# Designing a minibinder against a putative zinc-finger protein

The target is a putative zinc-finger domain-containing protein, and the sequence used here may be a single domain of it.

Target sequence: MTCTEFLAILDDVIDESIAAETRTEIETHLKKCGHCEVVLNTTRKTIEIFRCHEIYELPTEVSERLHTKIMDRCKKVR

The site is mostly helical and stretches along the target chain, from an N-terminal region rich in cysteines to a basic C-terminal end. The binder is an 87-residue minibinder with three helices.

Starting design: SSIVYQLAKLFIKILGKELKKSKSEEEFLEVLDVASEVFLEEAAEFLEELGISEERKKEIMDLLKNFVKNLMKNLKKIAKSGEWKKQ

Structure prediction before any mutation:
């Protein structure tokens, strides 16, 4: 597993929503890559500070707009 | 606020997908800069649309800016490691 493969699933890793067979691959990568381990540990810790008991869901339109705007701007730098 | 959590999680998801498309260190670093800039701009616009107080908007934006700053700092270390695609 490469660093970019790990980063592409980082949100699922934080949620612990990873299949058992993929978990071993992730653990092996983190033992070899200290930078990815730091990213995971610091990001998970920060995200837990933001979490609260109140459940809020972003409107679908907002989520789609954010994704499209970021994706379109990233295309321009490639 | 649960809003901060949801926005941060969404950013992580989108950024990870865009970083995987990068083919060079230069593209990876440029994606980091552009994605963080657009995210903070769109988050500010969303918070304005909610009609919350300027004080609450500033609190949320300060949390998001600090989150992005720290995440970018650590991701730039990955980019500069030189082995991020082939480990």
């Amino acid at each position: 597993m490469t660093c970019t493969e790990f980063l592409a699933i980082l949100d699922d890793v934080i949620d612990e929503s990873i299949a058992a067979e993929t978990r071993t691959e992730i653990e092996t990568h983190l033992k070899k890559c200290g930078h990815c381990e730091v990213v995971l540990n610091t990001t998970r810790k920060t995200i837990e500070i933001f979490r609260c008991h109140e459940i809020y869901e972003l409107p679908t339109e907002v989520s789609e707009r954010l994704h499209t705007k970021i994706m379109d701007r990233c295309k321009k730098v490639r | 606020s649960s809003i901060v959590y949801q926005l941060a999680k969404l950013f992580i998801k989108i950024l990870g997908k865009e970083l995987k498309k990068s083919k060079s260190e230069e593209e990876f670093l440029e994606v980091l800069d552009v994605a963080s800039e657009v995210f903070l701009e769109e988050a500010a616009e969303f918070l304005e649309e909610l009609g919350i107080s300027e004080e609450r908007k500033k609190e949320i934006m300060d949390l998001l800016k600090n989150f992005v700053k720290n995440l970018m700092k650590n991701l730039k270390k990955i980019a500069k490691s030189g082995e991020w695609k082939k480990q």

All structures and outcomes here come from computational prediction, with nothing measured in the lab. Each trial changes the working design, meaning the best one so far. Target residues are labelled as such, and all others belong to the binder.

## Trial 1: L10I/V38I

When introduced into this binder, L10I/V38I is predicted to impair binding. On helix 1, I10 still meets target S63 and L66 but loses target L58. On helix 2, I38 has the same partners as the valine: target K69, I70 and R73. Isoleucine branches closer to the backbone than leucine, which may limit its reach at position 10, though either substitution could be responsible. The starting design remains the working design.

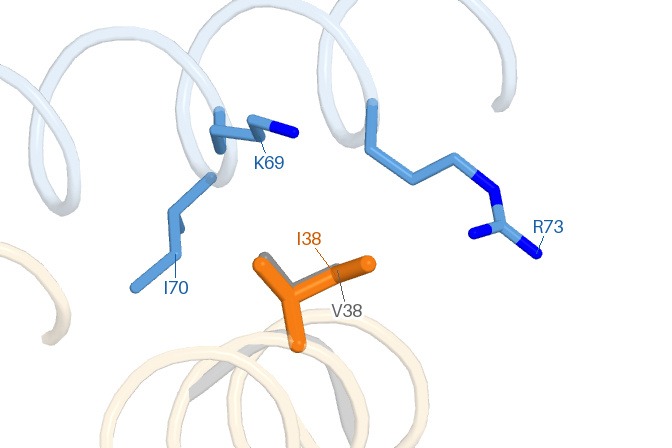
V38I beside target K69, I70 and R73, with the old side chain in gray, the new one in orange and the target residues in blue. The close-ups each come from a single predicted structure, whose polar contacts are dashed; the description keeps to bonds found in a majority of the models.

## Trial 2: K9Y/F39Y

For K9Y/F39Y, predicted binding worsens. K9 forms a salt bridge with target D15, hydrogen-bonds to the backbone of target D11 and leans on target I47. Y9 merely rests against the aspartates. Y39 keeps target L66 and adds target I70. A stiff ring at position 9 or a hydroxyl among nonpolar side chains at position 39 could be the cost. Neither is kept.

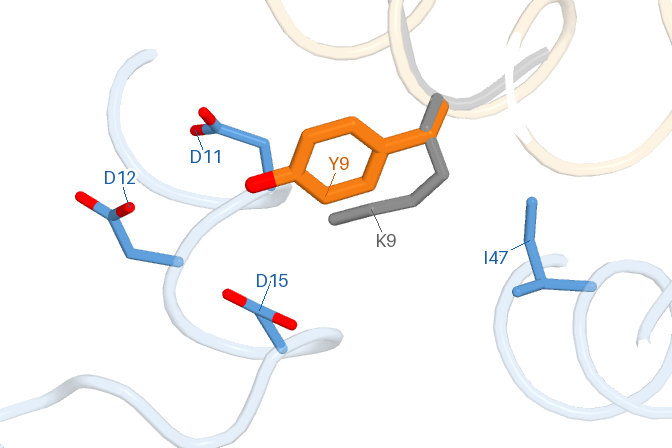
K9Y with target D11, D12, D15 and I47.

## Trial 3: F11V/E42Y

If we introduce F11V/E42Y, we expect looser binding. F11 only grazes target I70, and the smaller valine has no stable contact. Y42 spreads over target V62, R65, L66 and K69, but gives up the glutamate's salt bridges to target R65 and K69. The bridge from E49 to target R65 also goes. Charge pairing may matter more than coverage on this basic patch, although F11V could contribute. The pair is dropped.

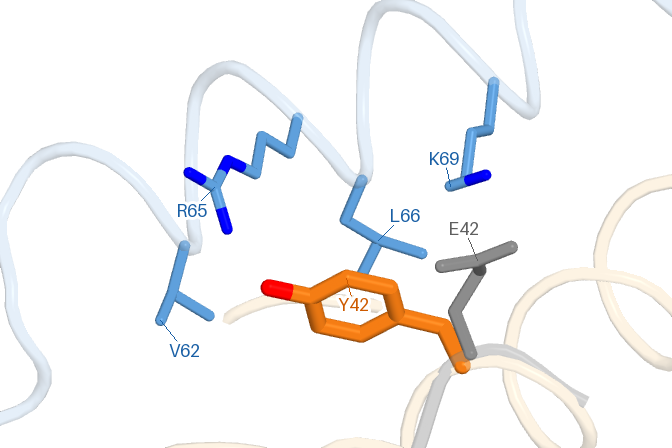
E42Y with target V62, R65, L66 and K69.

## Trial 4: A8G

The computed effect of A8G is unfavorable for binding. The alanine methyl sits against target F50, whereas glycine loses that contact and only brushes target I47. Glycine also tends to destabilize helices, so both packing and the shape of helix 1 may suffer. A8 stays.

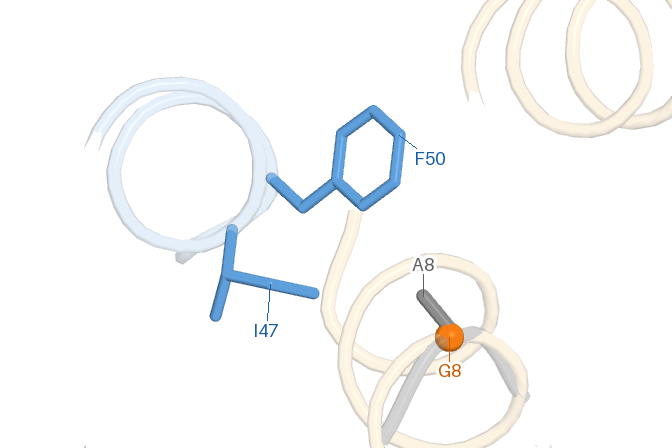
A8G with target I47 and F50.

## Trial 5: E37P/L50F

Introducing E37P/L50F is predicted to lower binding. F50 makes fuller contact with target Y56 than the leucine does, while P37 loses the glutamate's faint contact with target R73. Proline lacks the backbone NH that a helix needs, so strain in helix 2 could outweigh any aromatic gain. Both substitutions are discarded.

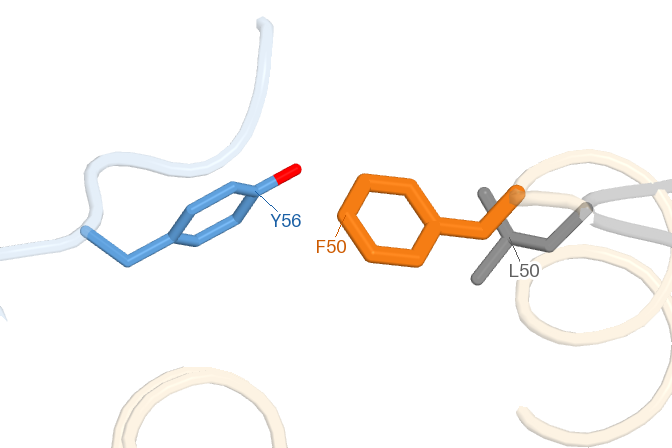
L50F beside target Y56.

## Trial 6: E27Y

In this binder, E27Y impairs modelled binding. E27, on helix 2, lies just within reach of target R78, while the tyrosine settles against target V77. E18 also loses its salt bridge and backbone hydrogen bond to target R78. The ring probably disturbs the polar arrangement around this terminal arginine, and E27 is retained.

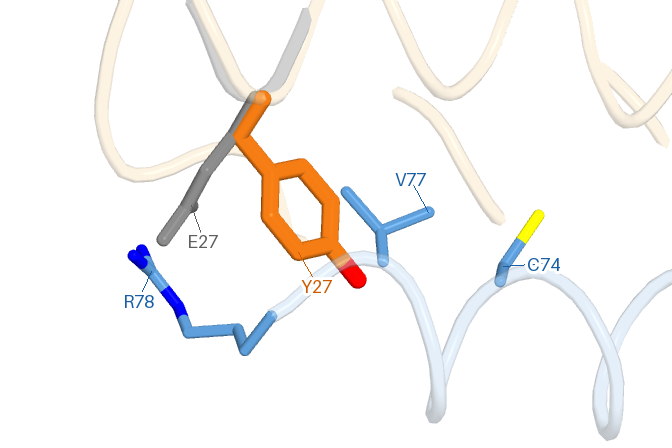
E27Y with target C74, V77 and R78.

## Trial 7: Y5K

With Y5K, predicted binding worsens. Y5 lies across target I47, F50 and R51 and hydrogen-bonds to the arginine. Lysine holds only target I47, and nearby K9 and L10 lose contacts too. The ring appears to seat the start of helix 1 in a way that a flexible chain does not. The tyrosine stays.

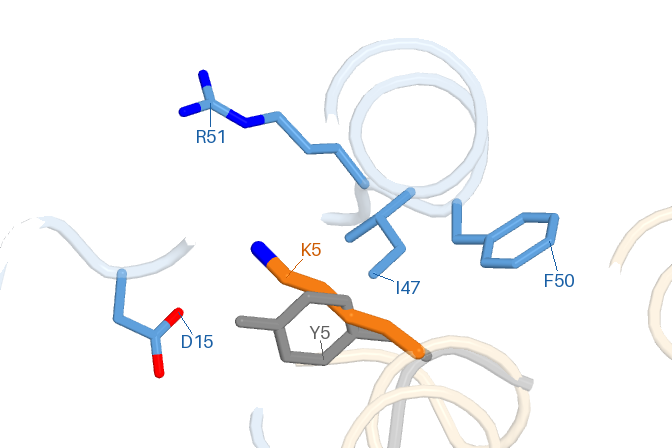
Y5K with target D15, I47, F50 and R51.

## Trial 8: L71V

If we introduce L71V, the prediction is looser binding. L71, on helix 3, lightly touches target V39 and T43, and valine reaches only the threonine. Elsewhere, I12 loses target I47 and K9 loses its hydrogen bond to the backbone of target D11. Leucine may support the surrounding interface more than its own faint contacts suggest. L71 is retained.

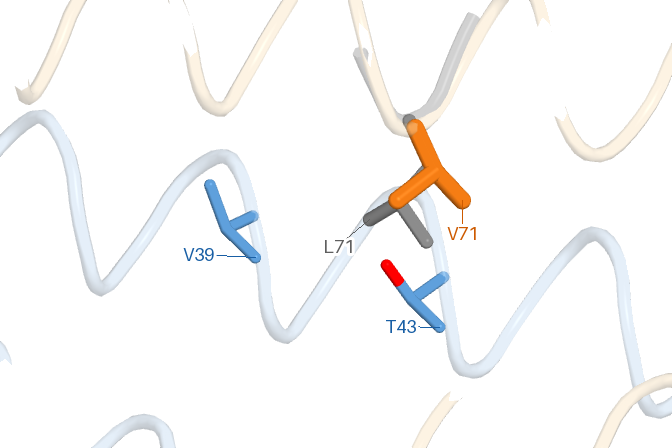
L71V with target V39 and T43.

## Trial 9: K17E/F28Y

The computed effect of K17E/F28Y is about neutral for binding. K17 scarcely reaches target A8, while E17 gains a hydrogen bond to target H67. Y28 keeps target T4 but loses the phenylalanine's nonpolar contact with target L7. Gain and loss may cancel, or both may be minor. The working design is unchanged.

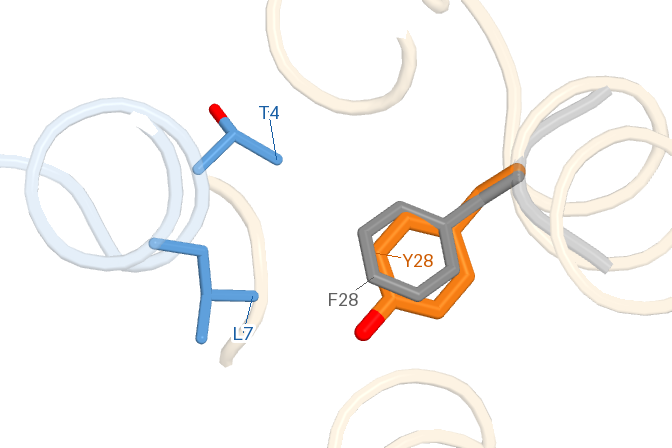
F28Y with target T4 and L7.

## Trial 10: V4A/K9M

Introducing V4A/K9M is predicted to raise binding. A4 still touches target F50, and S1 gains a hydrogen bond to that residue, backbone to backbone. M9 gives up the lysine's salt bridge and hydrogen bond, lying instead along target D11, I14 and D15. F11 also closes on target I70, and F67 on target I47.

The smaller alanine may let the binder's N-terminus approach more closely. Methionine, flexible and nonpolar, may fit where the tyrosine of trial 2 does not. Neither substitution is tested alone, and both enter the working design.

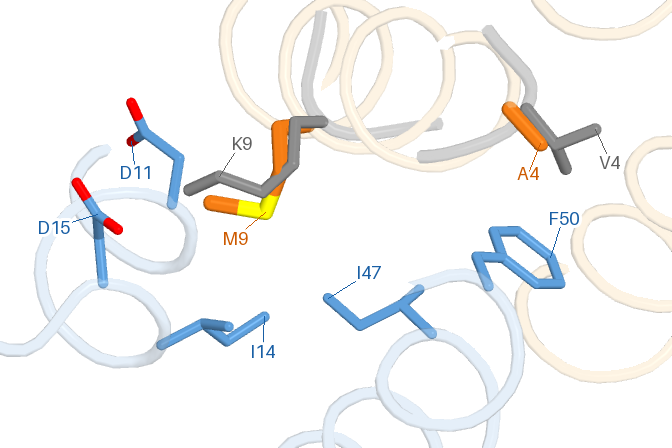
K9M and V4A with target D11, I14, D15, I47 and F50.

## Trial 11: E49N/L75F

Added to the working design, E49N/L75F is expected to impair binding. Neutral N49 loses the salt bridge to target R65 and finds no lasting partner. F75 keeps target L7 and V39 and adds target L10. Either the lost charge or crowding by the ring could explain the result, and neither substitution is kept.

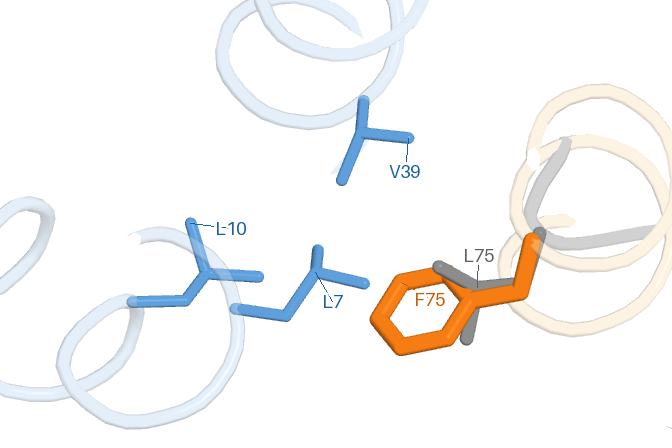
L75F with target L7, L10 and V39.

## Trial 12: V38F/Q87H

For V38F/Q87H, modelled binding worsens. Both residues keep their partners: target K69, I70 and R73 for position 38, and target T2 for position 87. However, F11 loses target I70 and E42 loses its salt bridge to target R65. As in trial 1, a larger residue at 38 may be unwelcome, though neither trial isolates it. The pair is set aside.

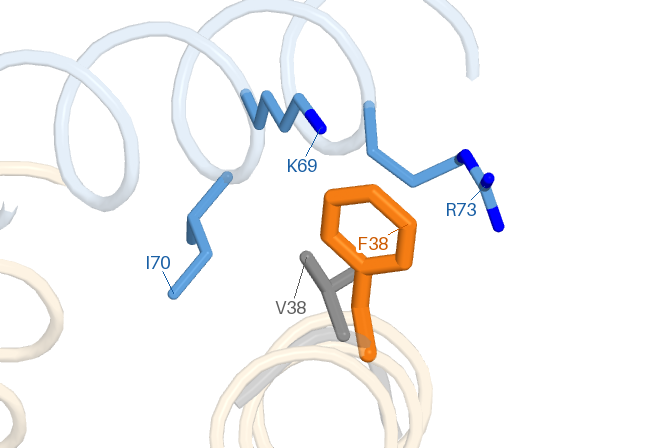
V38F with target K69, I70 and R73.

## Trial 13: Y5E/F46M

If we introduce Y5E/F46M, we expect looser binding. E5 keeps the tyrosine's neighbors and forms a salt bridge with target R51. M46 retains target V62 but shifts from target Y56, L58 and P59 toward target R65 and L66. Hydrogen bonds at the binder's N-terminus also rearrange. The new bridge apparently cannot make up for removing the aromatic rings, so Y5 and F46 stay.

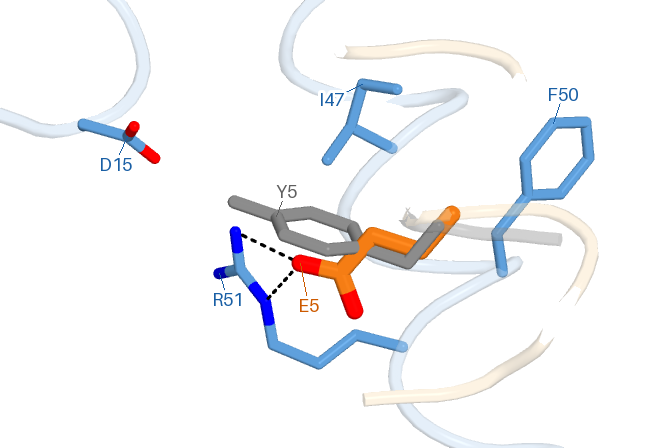
Y5E with target D15, I47, F50 and R51.

## Trial 14: S81Q

The predicted effect of S81Q is roughly neutral for binding. Near the end of helix 3, glutamine reaches target H35 more fully than serine, and K77 joins it there. Meanwhile, W84 loses target C3 and Q87 loses target T2. This looks like an even exchange, and S81 is retained.

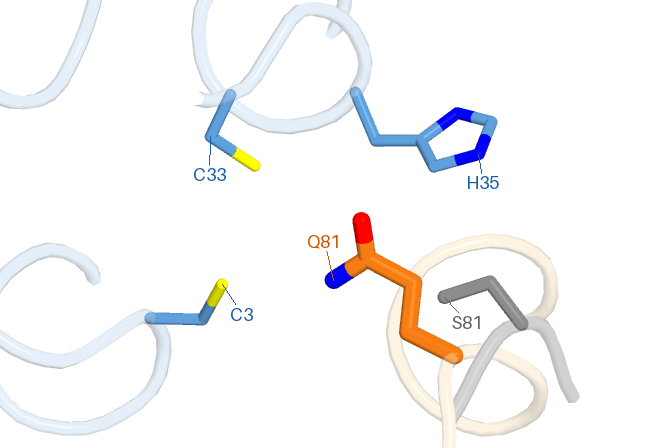
S81Q with target C3, C33 and H35.

## Trial 15: L7M/L75V

Introducing L7M/L75V leaves predicted binding largely intact. M7 still meets target L58, and V75 still meets target L7 and V39. Target C3 trades contact with W84 for contact with I78. Both positions seem to tolerate these aliphatic replacements, but the working design keeps its leucines.

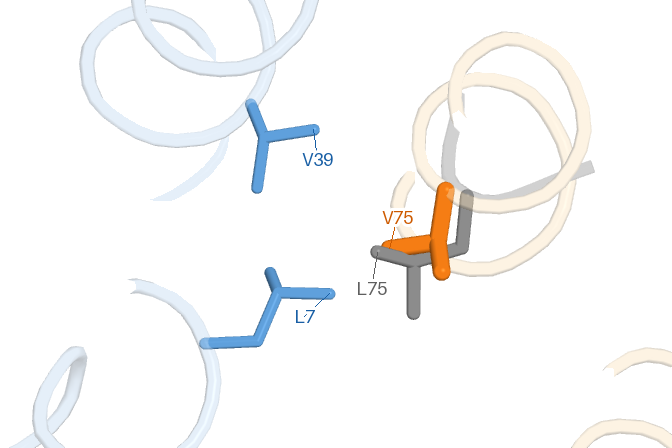
L75V with target L7 and V39.

## Trial 16: L19R/E30D

When introduced, L19R/E30D impairs computed binding. L19 only skims target T4 and L7, while arginine contacts both and hydrogen-bonds to the threonine. D30 keeps target V77. Elsewhere, F11, I14 and E18 lose target I70, L66 and M71 respectively. The local gain may come at the price of shifting helix 1 against the target's C-terminal helix. Neither substitution is adopted.

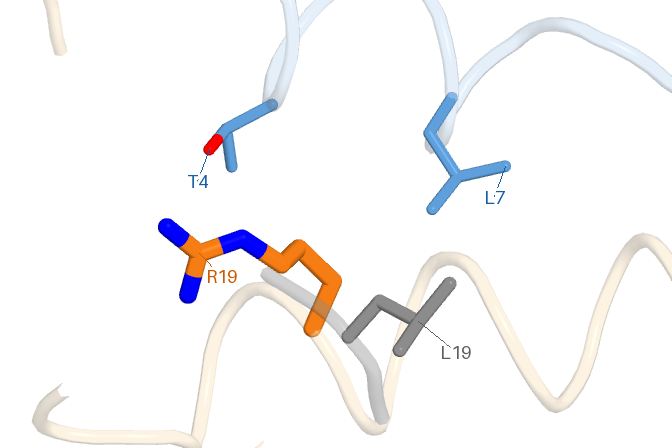
L19R with target T4 and L7.

## Trial 17: I78L

With I78L, predicted binding improves. In the working design, I78 on helix 3 touches target L7, H35, C36 and V39. Leucine keeps target H35 and C36 and trades the others for target C3. Its shape may suit this cysteine and histidine cluster better, and it generally favors helices more than isoleucine, though the contacts alone do not settle the cause. I78L joins the working design.

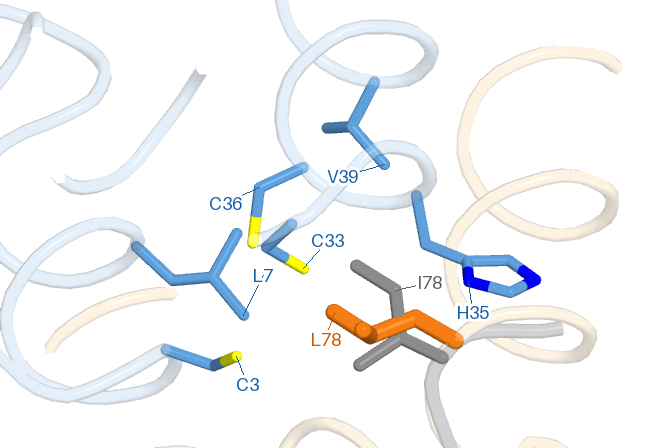
I78L with target C3, L7, C33, H35, C36 and V39.

## Trial 18: Q6E/E18D

If we introduce Q6E/E18D, the prediction is tighter binding. E6 keeps target L58 and adds target Y56. D18 preserves the glutamate's contacts with target M71 and C74, as well as its salt bridge and backbone hydrogen bond to target R78. S22 gains a hydrogen bond to that arginine, and K21 no longer holds its positive charge close to it. The shorter acid may organize this end better, but E6 could equally account for the gain. Both are carried forward.

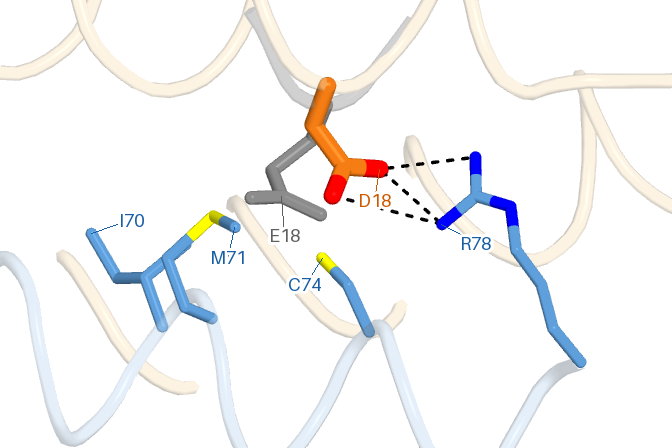
E18D with target I70, M71, C74 and R78.

## The final design

The best design overall carries V4A/Q6E/K9M/E18D/I78L. Its predicted binding is far better than that of the starting design, and its interface is modelled with confidence.

Final design: SSIAYELAMLFIKILGKDLKKSKSEEEFLEVLDVASEVFLEEAAEFLEELGISEERKKEIMDLLKNFVKNLMKNLKKLAKSGEWKKQ

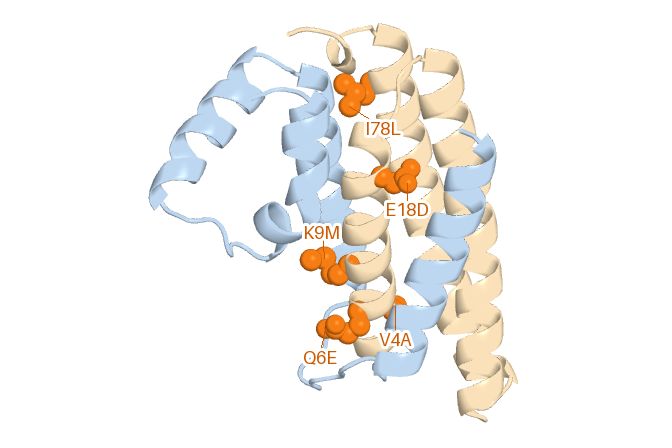
The final complex, with the target in pale blue, the binder in pale orange and the side chains that differ from the start as orange spheres.

## What this target wants from a binder

The predictions favor close nonpolar packing over the middle of the site. Target I47 and F50 are covered by aromatic Y5 and F67, with small alanines at 4 and 8 against target F50. L10 and F46 cover the region around target L58, while F11, I14 and compact V38 meet target I70. Flexible M9 lies beside target I14. On helix 3, leucine is preferred at 71 and 78, and position 75 appears to accept leucine or valine.

They also favor acids facing the target's basic residues: E42 and E49 toward target R65, and D18 and E27 toward target R78.

The clearest changes to avoid are glycine at 8, lysine at 5, tyrosine at 27 and valine at 71. Paired substitutions also caution against proline in helix 2, extra bulk at 38 and loss of the acids at 42 and 49. In these models, a new contact often fails to pay off when established ones are lost alongside it.